Student: Which surface of the bacterial ribonuclease VapC does this 63-residue minibinder cover?

The target sequence is: MTDIYAESSAVLRWLLGAPNADQIEELLASAARITTSAITSPEVGRTLRRLVATQALSPEARDRAWVRFKSAIAHWTVYAVTDEVLARVSEVFPGEPLRTVDAIHLATAAQYGAEIGVPLVVSTDDRVKRNALGLGLLVSDSL

The starting binder is: MSDPDYLTIRLPIYDADGNYVDSAAVRVENTPETWEQIREAVREKRSVVIDEDGAARVVRLGR

Predicted structure:
């Protein structure tokens, strides 16, 4: 079994039943430990609210996704966005450009790798995947 | 739900000097031994190769 870093793009696709949701669930179920950043919760919450506001998701579906997320994350290891992480976010990444939130995920996953052991980063975002590989992390494929 | 026997992941590929130069999709056995070999290789910037059976094998360069 391996440790997984669950990045928000994969978490959201898993919650919303995207075509690759079964693959993501299989990866999460294979993990010895699932880790993520404290930023994941507001990312999920804000995205679900945006999808309702733009009529891409019903309020009922948002509520179900949120409950599923809160139930799952209660069993995950959630890392704070520390000053050390924020300092790393301001530095260069191997596959620029990056959004600030993506850099938070990458800095958190890289710190986990240095302190605990290199995780499998589970993400559907090409910028996150490209940079994770350049940082020496493992990455989910075909997502 | 049961754990899959194999997973397909993407690994960094390093040159002989330890520089990241590419990535590859690799089908790996989902065993503690395989994951430890992969993590160690990546931590030491060594490449993983696919043997003739399609299974991933960690190459330890520079030893």
């Amino acid at each position: 079994m391996t440790d997984i870093y669950a990045e928000s793009s994969a978490v959201l696709r898993w919650l919303l039943g995207a075509p690759n949701a079964d693959q993501i669930e299989e990866l999460l179920a294979s993990a010895a430990r699932i880790t993520t950043s404290a930023i994941t919760s507001p990312e999920v919450g804000r995205t679900l609210r945006r999808l309702v506001a733009t009529q891409a998701l019903s309020p009922e579906a948002r509520d179900r996704a949120w409950v599923r997320f809160k139930s799952a994350i209660a069993h995950w290891t959630v890392y704070a966005v520390t000053d050390e992480v924020l300092a790393r976010v301001s530095e260069v990444f191997p596959g620029e450009p990056l959004r600030t939130v993506d850099a938070i995920h990458l800095a958190t996953a890289a710190q986990y790798g240095a302190e605990i052991g290199v995780p499998l980063v589970v993400s559907t975002d090409d910028r996150v995947k490209r940079n994770a590989l350049g940082l020496g992390l493992l990455v989910s494929d075909s997502l | 739900m049961s754990d899959p026997d194999y997973l397909t992941i993407r690994l960094p590929i390093y040159d002989a000097d330890g520089n990241y130069v590419d990535s590859a999709a690799v089908r790996v056995e989902n065993t503690p031994e395989t994951w430890e070999q992969i993590r160690e290789a990546v931590r030491e910037k060594r490449s993983v190769v696919i043997d003739e059976d399609g299974a991933a094998r960690v190459v330890r360069l520079g030893r």

Tutor: It covers the strand around target Leu138 and Val139, the neighboring helix bearing Leu133, and the target's N-terminus, mostly using its own first strand and helix. The structures are computed, so every effect on binding is a prediction, not a measurement.

Student: The starting binder is our working design. What about histidine in place of Asp3, lysine in place of Thr8, valine in place of Ile9 and leucine in place of Tyr20?

Tutor: On the target, the old residues touch, respectively, Met1; Asp141; Leu120 and Leu138; and Leu133 and Gly134. The set is predicted to be neutral and is dropped. Lys8 only grazes the target, Val9 loses target Leu138 and Leu20 loses target Gly134, apparently at little net cost.

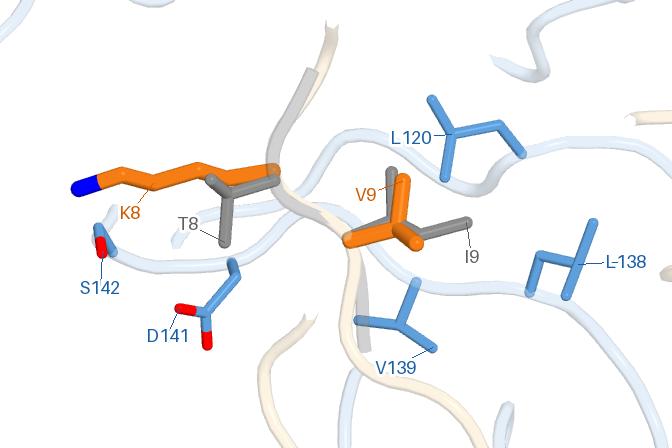
Valine in place of Ile9 and lysine in place of Thr8, with old side chains gray, new ones orange, and target residues including Leu120 and Asp141 blue. Here and below, any dashes link polar atoms that lie close in one sampled model; the text goes by what most predictions agree on, which may be fewer bonds.

Student: And valine in place of Ile9 with tyrosine in place of Pro12?

Tutor: Ile9 rests on target Leu120 and Leu138, while Pro12, further along the first strand, skims the patch around target Gly136. This is expected to hurt, and no reliable bound arrangement emerges. Valine is tolerated in the previous design, so suspicion falls on the bulky tyrosine.

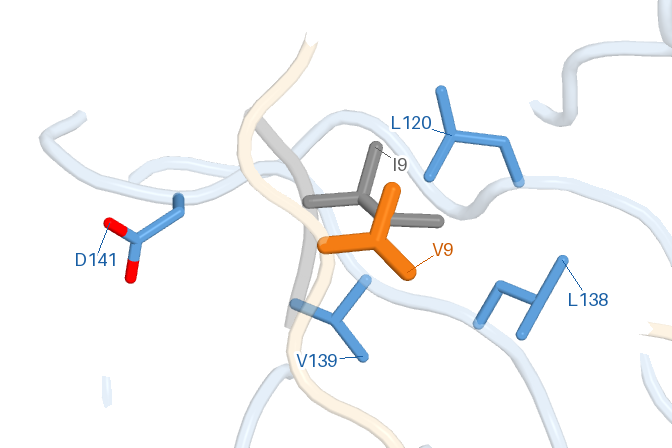
Valine in place of Ile9, overlaid on the working design's pose near target Leu120 and Leu138.

Student: What about leucine in place of Glu29 and phenylalanine in place of Trp35?

Tutor: Glu29 has no lasting target contact; helical Trp35 touches target Met1, Thr2 and Leu138. The pair is predicted to be neutral and is set aside. The smaller ring loses Met1 and the binder's N-terminal loop loses contacts, but Ala25 and Asn30 reach target Asp141 and Met1, perhaps compensating.

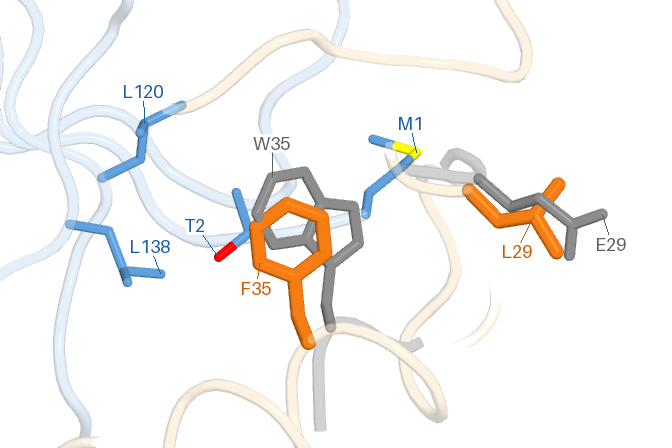
Phenylalanine in place of Trp35 and leucine in place of Glu29, with target Met1, Thr2 and Leu138.

Student: In the helix, how do tyrosine in place of Arg39 and histidine in place of Val42 fare?

Tutor: Arg39 hydrogen-bonds to target Thr2 and touches Val118; Val42 meets target Gly136. The edits are predicted to impair binding, leaving the binder's placement uncertain. Either ring might fit poorly here.

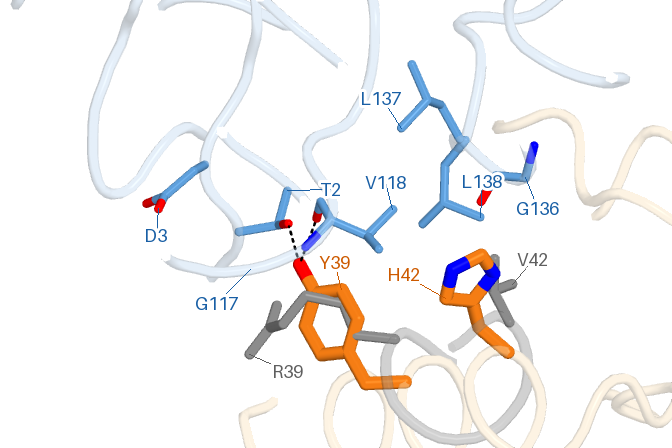
Tyrosine in place of Arg39 and histidine in place of Val42, near target Thr2, Val118 and Gly136.

Student: And tyrosine in place of Asp3 alone?

Tutor: This loop residue touches target Met1. The edit is expected to make little difference and is not kept. Tyrosine also reaches target Ala29 and Ser30, so extra contact need not bring a gain.

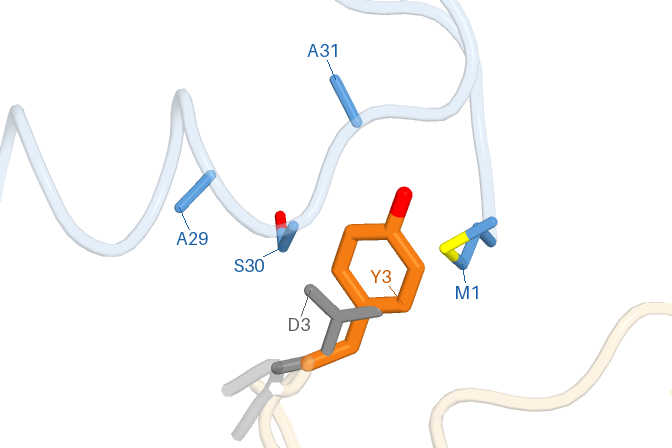
Tyrosine in place of Asp3, beside target Met1, Ala29 and Ser30.

Student: What about lysine in place of Arg10 and isoleucine in place of Pro12?

Tutor: Arg10 lies against target Leu133 and Val139, pairs with the latter's backbone and forms a salt bridge with target Asp141; Pro12 makes only glancing contact. The design is predicted to be deleterious, with no dependable pose. Lysine keeps the charge, so arginine's shape, proline's ring or both may matter.

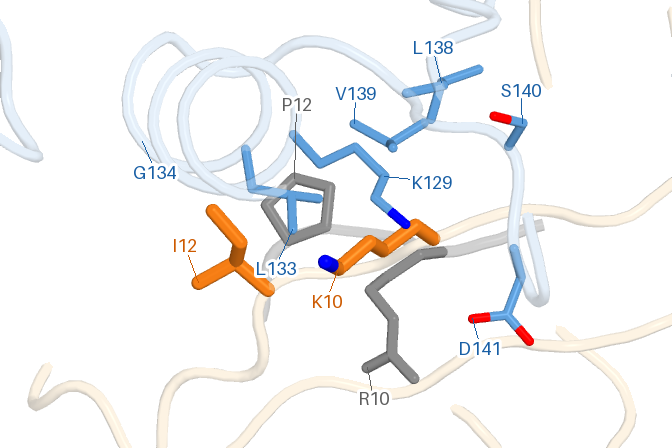
Lysine in place of Arg10 and isoleucine in place of Pro12, overlaid on the working design's pose near target Leu133, Val139 and Asp141.

Student: And glutamate in place of Pro32?

Tutor: Pro32, early in the helix, grazes target Met1. This edit is expected to help and enters the working design. Glutamate also just grazes Met1, while Pro12 settles against target Leu133 and the binder's N-terminal loop loses contacts. That explains little, though negative charge often stabilizes the start of a helix.

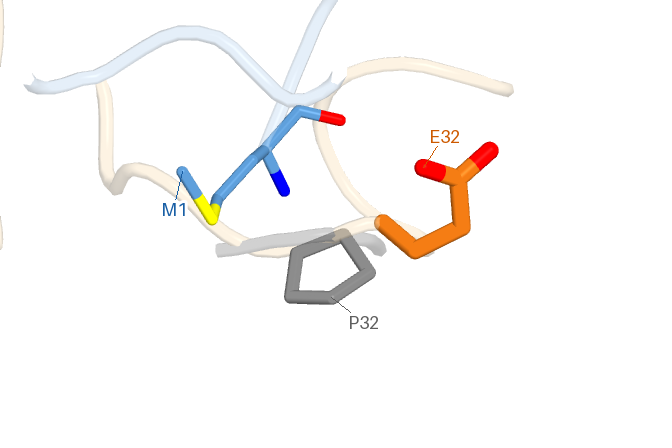
Glutamate in place of Pro32, near target Met1.

Student: What of valine in place of Leu11, phenylalanine in place of Tyr14, valine in place of Tyr20 and glutamine in place of Glu44?

Tutor: Leu11 skims target Leu133 and Leu138, Tyr14 skims target Gly136, Tyr20 covers target Leu133 and Gly134, and Glu44 has no stable target partner. Together the edits are predicted to improve binding, and all are kept. Val11 now presses on target Leu138, Val20 retains Gly134, and Pro12 shifts from Leu133 to Gly136. Valine suits strands and may seat this one better, but no edit can be credited alone.

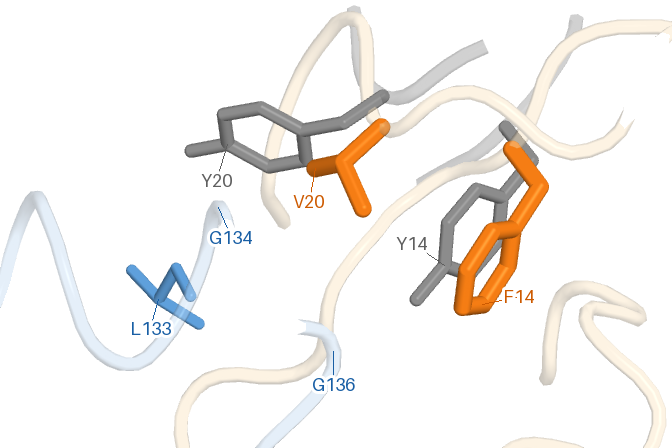
Valine in place of Tyr20 and phenylalanine in place of Tyr14, with target Leu133, Gly134 and Gly136.

Student: And threonine in place of Pro12?

Tutor: Proline now sits against target Gly136. Replacing it is expected to hurt greatly, and the binder can no longer be placed reliably. Its compact, rigid ring probably shapes the strand to fit this target loop.

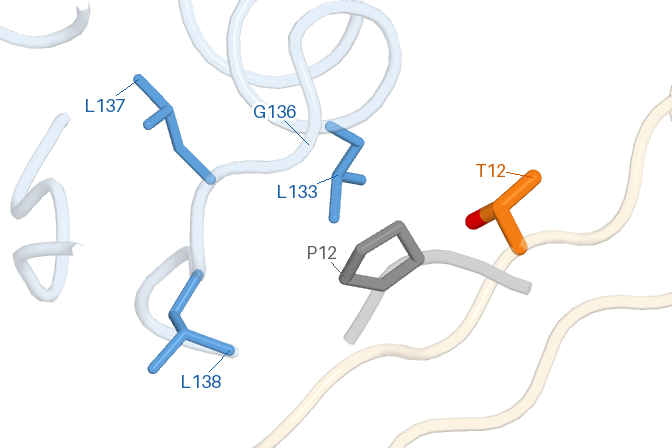
Threonine in place of Pro12, overlaid on the working design's pose near target Leu133 and Gly136.

Student: How about methionine in place of Phe14 and arginine in place of Glu32?

Tutor: The old residues brush target Gly136 and Met1, respectively. The pair is predicted to impair binding. Both light contacts persist and Arg39 gains target Val118, so contacts don't explain it. Reversing the charge at the helix start might contribute.

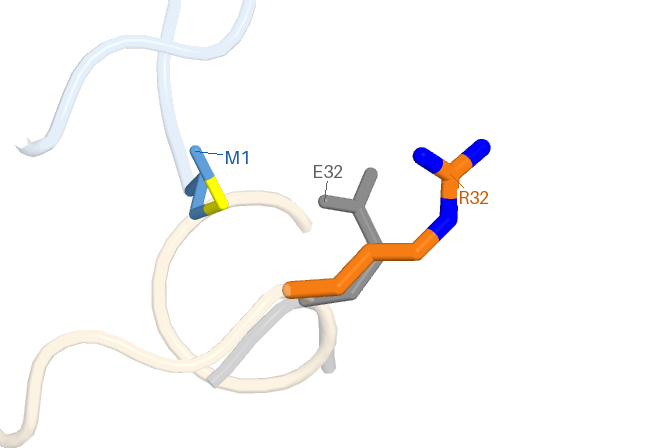
Arginine in place of Glu32, near target Met1.

Student: What about serine in place of Thr8 and leucine in place of Ile9?

Tutor: Thr8 touches target Asp141, and Ile9 target Leu120 and Leu138. This is predicted to be beneficial and becomes the working design. Ser8 forms a backbone hydrogen bond with Asp141, while Leu9 keeps Leu120. Binder Ser2, Leu7 and Trp35 gain target Glu26, Thr2 and Asp3, respectively. Longer pairing between the strands is a plausible reason.

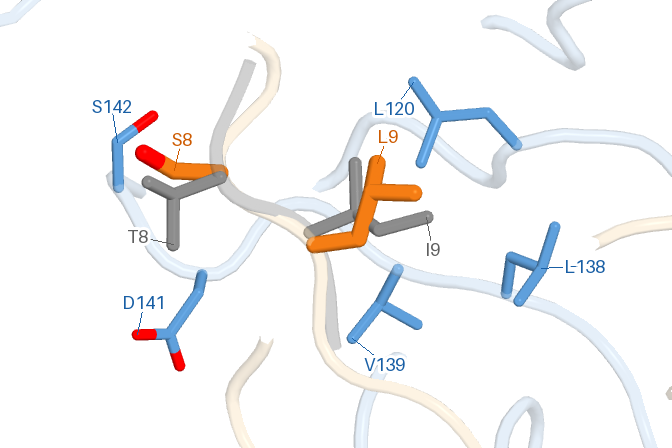
Leucine in place of Ile9 and serine in place of Thr8, with target Leu120, Leu138 and Asp141.

Student: And glutamate in place of Arg10 with glutamine in place of Asn30?

Tutor: Arg10 has its salt bridge to target Asp141; Asn30, in a loop, brushes target Ser30. The design is predicted to be strongly deleterious. Gln30 still brushes Ser30, and Glu10 keeps the backbone bond but puts negative charge beside Asp141. Repulsion replacing attraction is the likely cause.

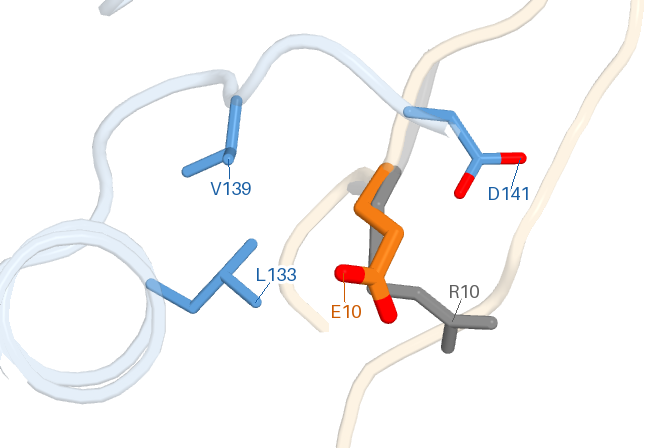
Glutamate in place of Arg10, with target Leu133, Val139 and Asp141.

Student: What about methionine in place of Val11 and tyrosine in place of Arg39?

Tutor: Val11 touches target Leu138, while Arg39 now meets target Gly117 and forms a salt bridge with target Asp3. These edits are expected to hurt badly. Met11 keeps Leu138 and Tyr39 hydrogen-bonds to target Thr2 and the Asp3 backbone, but the salt bridge disappears and Leu9 leaves target Leu120. Both designs with Tyr39 suffer, suggesting arginine fits better, though neither isolates it.

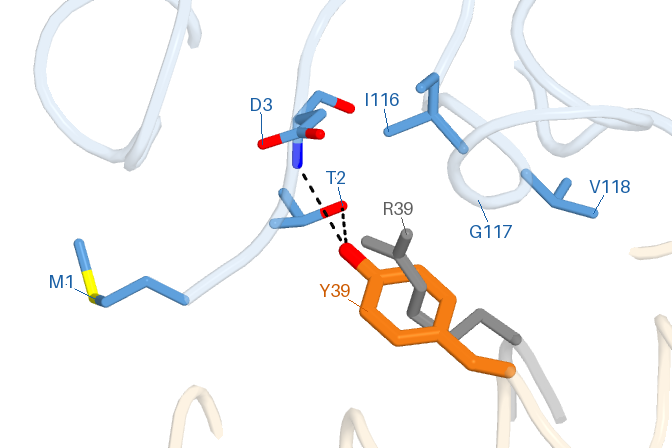
Tyrosine in place of Arg39, near target Thr2, Asp3 and Gly117.

Student: And asparagine in place of both Ser47 and Ala55?

Tutor: They lie in the third and fourth strands, without lasting target contact. The pair is predicted to improve binding and joins the working design. Neither asparagine engages the target, so the contacts offer no explanation.

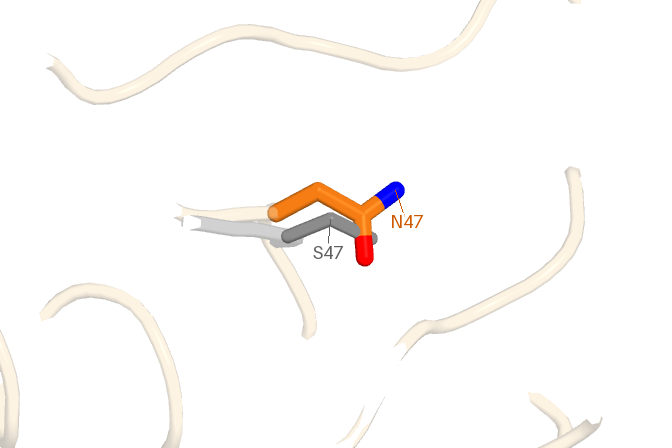
Asparagine in place of Ser47, with no target residue close enough to draw.

Student: What of valine in place of Leu9, tyrosine in place of Val20, phenylalanine in place of Trp35 and isoleucine in place of Val42?

Tutor: Leu9 touches target Leu120, Val20 touches target Gly134, and Val42 makes only light contact. Trp35 spans target Met1, Thr2, Asp3, Leu120 and Leu138. The combination is predicted to impair binding severely. Val9 keeps its partner and Tyr20 and Ile42 gain contacts, but Phe35 retains only target Thr2 and Leu138, and Arg39 loses its salt bridge. The smaller ring may underfill this site, although it appears in an earlier neutral design, so context probably matters.

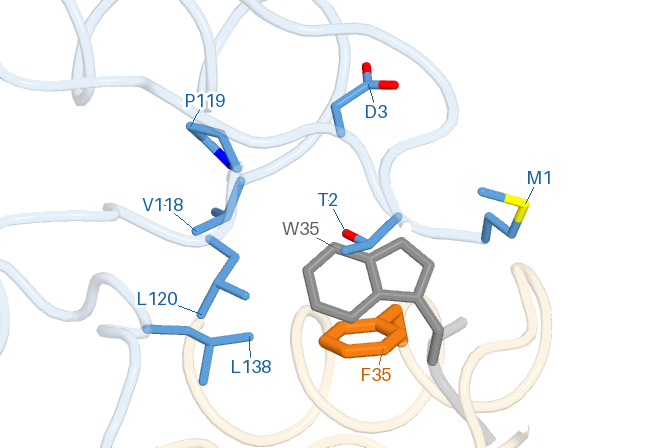
Phenylalanine in place of Trp35, with target Met1, Thr2, Asp3, Leu120 and Leu138.

Student: And alanine in place of Val58?

Tutor: This fourth-strand valine has no persistent target contact. Trimming it is predicted to be neutral, so valine stays. Alanine is also off the interface, which probably explains the tolerance.

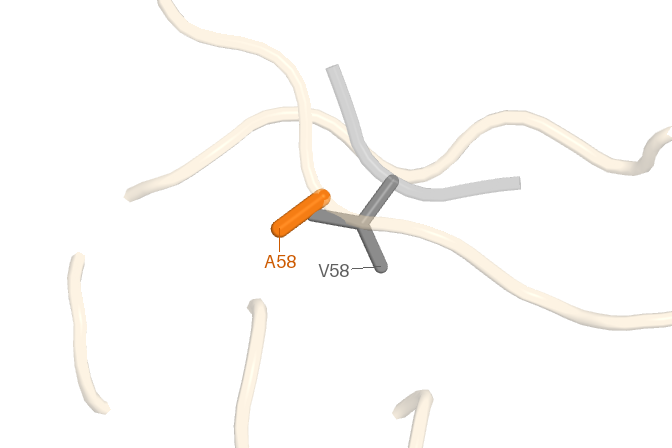
Alanine in place of Val58, with no target residue nearby.

Student: How about leucine in place of Arg46 and tyrosine in place of Leu61?

Tutor: Neither loop residue holds the target. Binding is expected to stay about the same, and the working design stands. Arg10 adds packing against target Asp141, but the new side chains seem too remote to contribute directly.

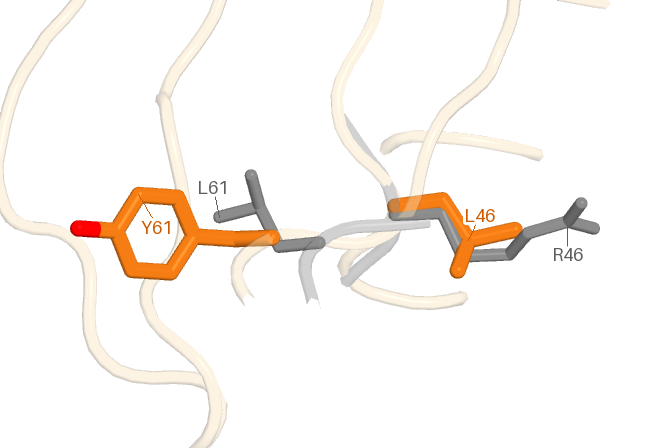
Leucine in place of Arg46 and tyrosine in place of Leu61, with no target residue nearby.

Student: What about isoleucine in place of Leu7 and threonine in place of Ser8?

Tutor: Leu7 rests on target Thr2, and Ser8 pairs with the backbone of target Asp141. The edits are expected to hurt greatly. Ile7 only grazes target Leu27, Thr8 touches Asp141 without the backbone bond, and Ser2 loses target Glu26. Branching next to the backbone may shift the strand, though either edit could be responsible.

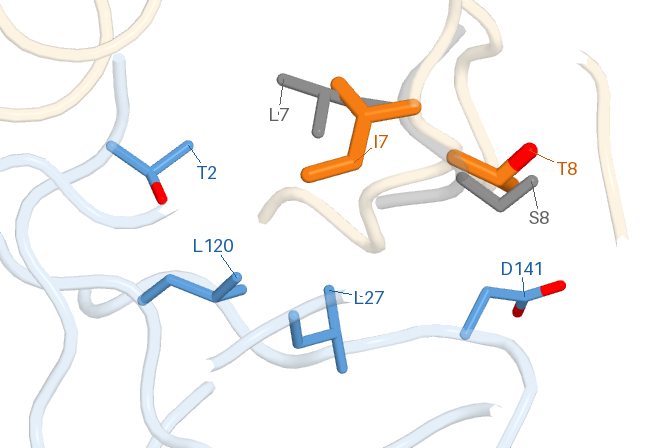
Threonine in place of Ser8 and isoleucine in place of Leu7, near target Thr2, Leu27 and Asp141.

Student: Which design is best overall?

Tutor: The working design, carrying Ser8, Leu9, Val11, Phe14, Val20, Glu32, Gln44, Asn47 and Asn55. It is predicted to improve binding greatly over the start, and its interface is modeled with confidence.

Its sequence is: MSDPDYLSLRVPIFDADGNVVDSAAVRVENTEETWEQIREAVRQKRNVVIDEDGNARVVRLGR

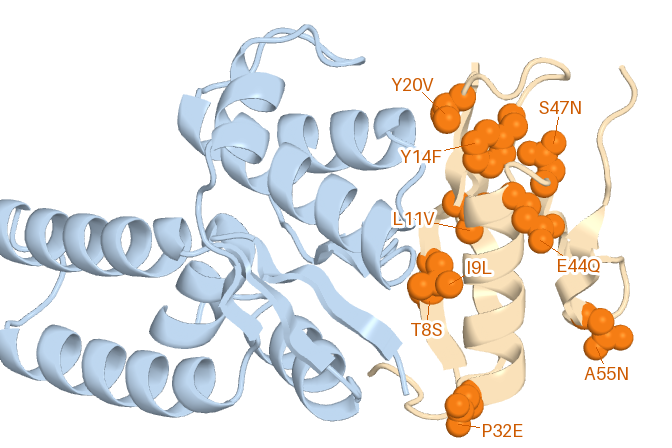
The whole final complex, with the target pale blue, the binder pale orange and side chains that differ from the start as orange spheres.

Student: So what does this target want from a binder?

Tutor: The predictions favor a strand that pairs with the backbone of target Val139 and Asp141. Along it, they favor small Ser8, positive Arg10 beside target Asp141, rigid Pro12 against target Leu133 and Gly136, and hydrophobic Leu7, Leu9 and Val11 on target Thr2, Leu120 and Leu138. In the helix, they favor broad Trp35 between the target's N-terminus and those leucines, nonpolar Ile38 on target Leu138, positive Arg39 by target Asp3, and acidic Glu32 at the helix start.

They disfavor replacing Pro12. With less certainty, because the edits come in groups, they also argue against negative charge at binder position 10, tyrosine at 39, and isoleucine with threonine at 7 and 8.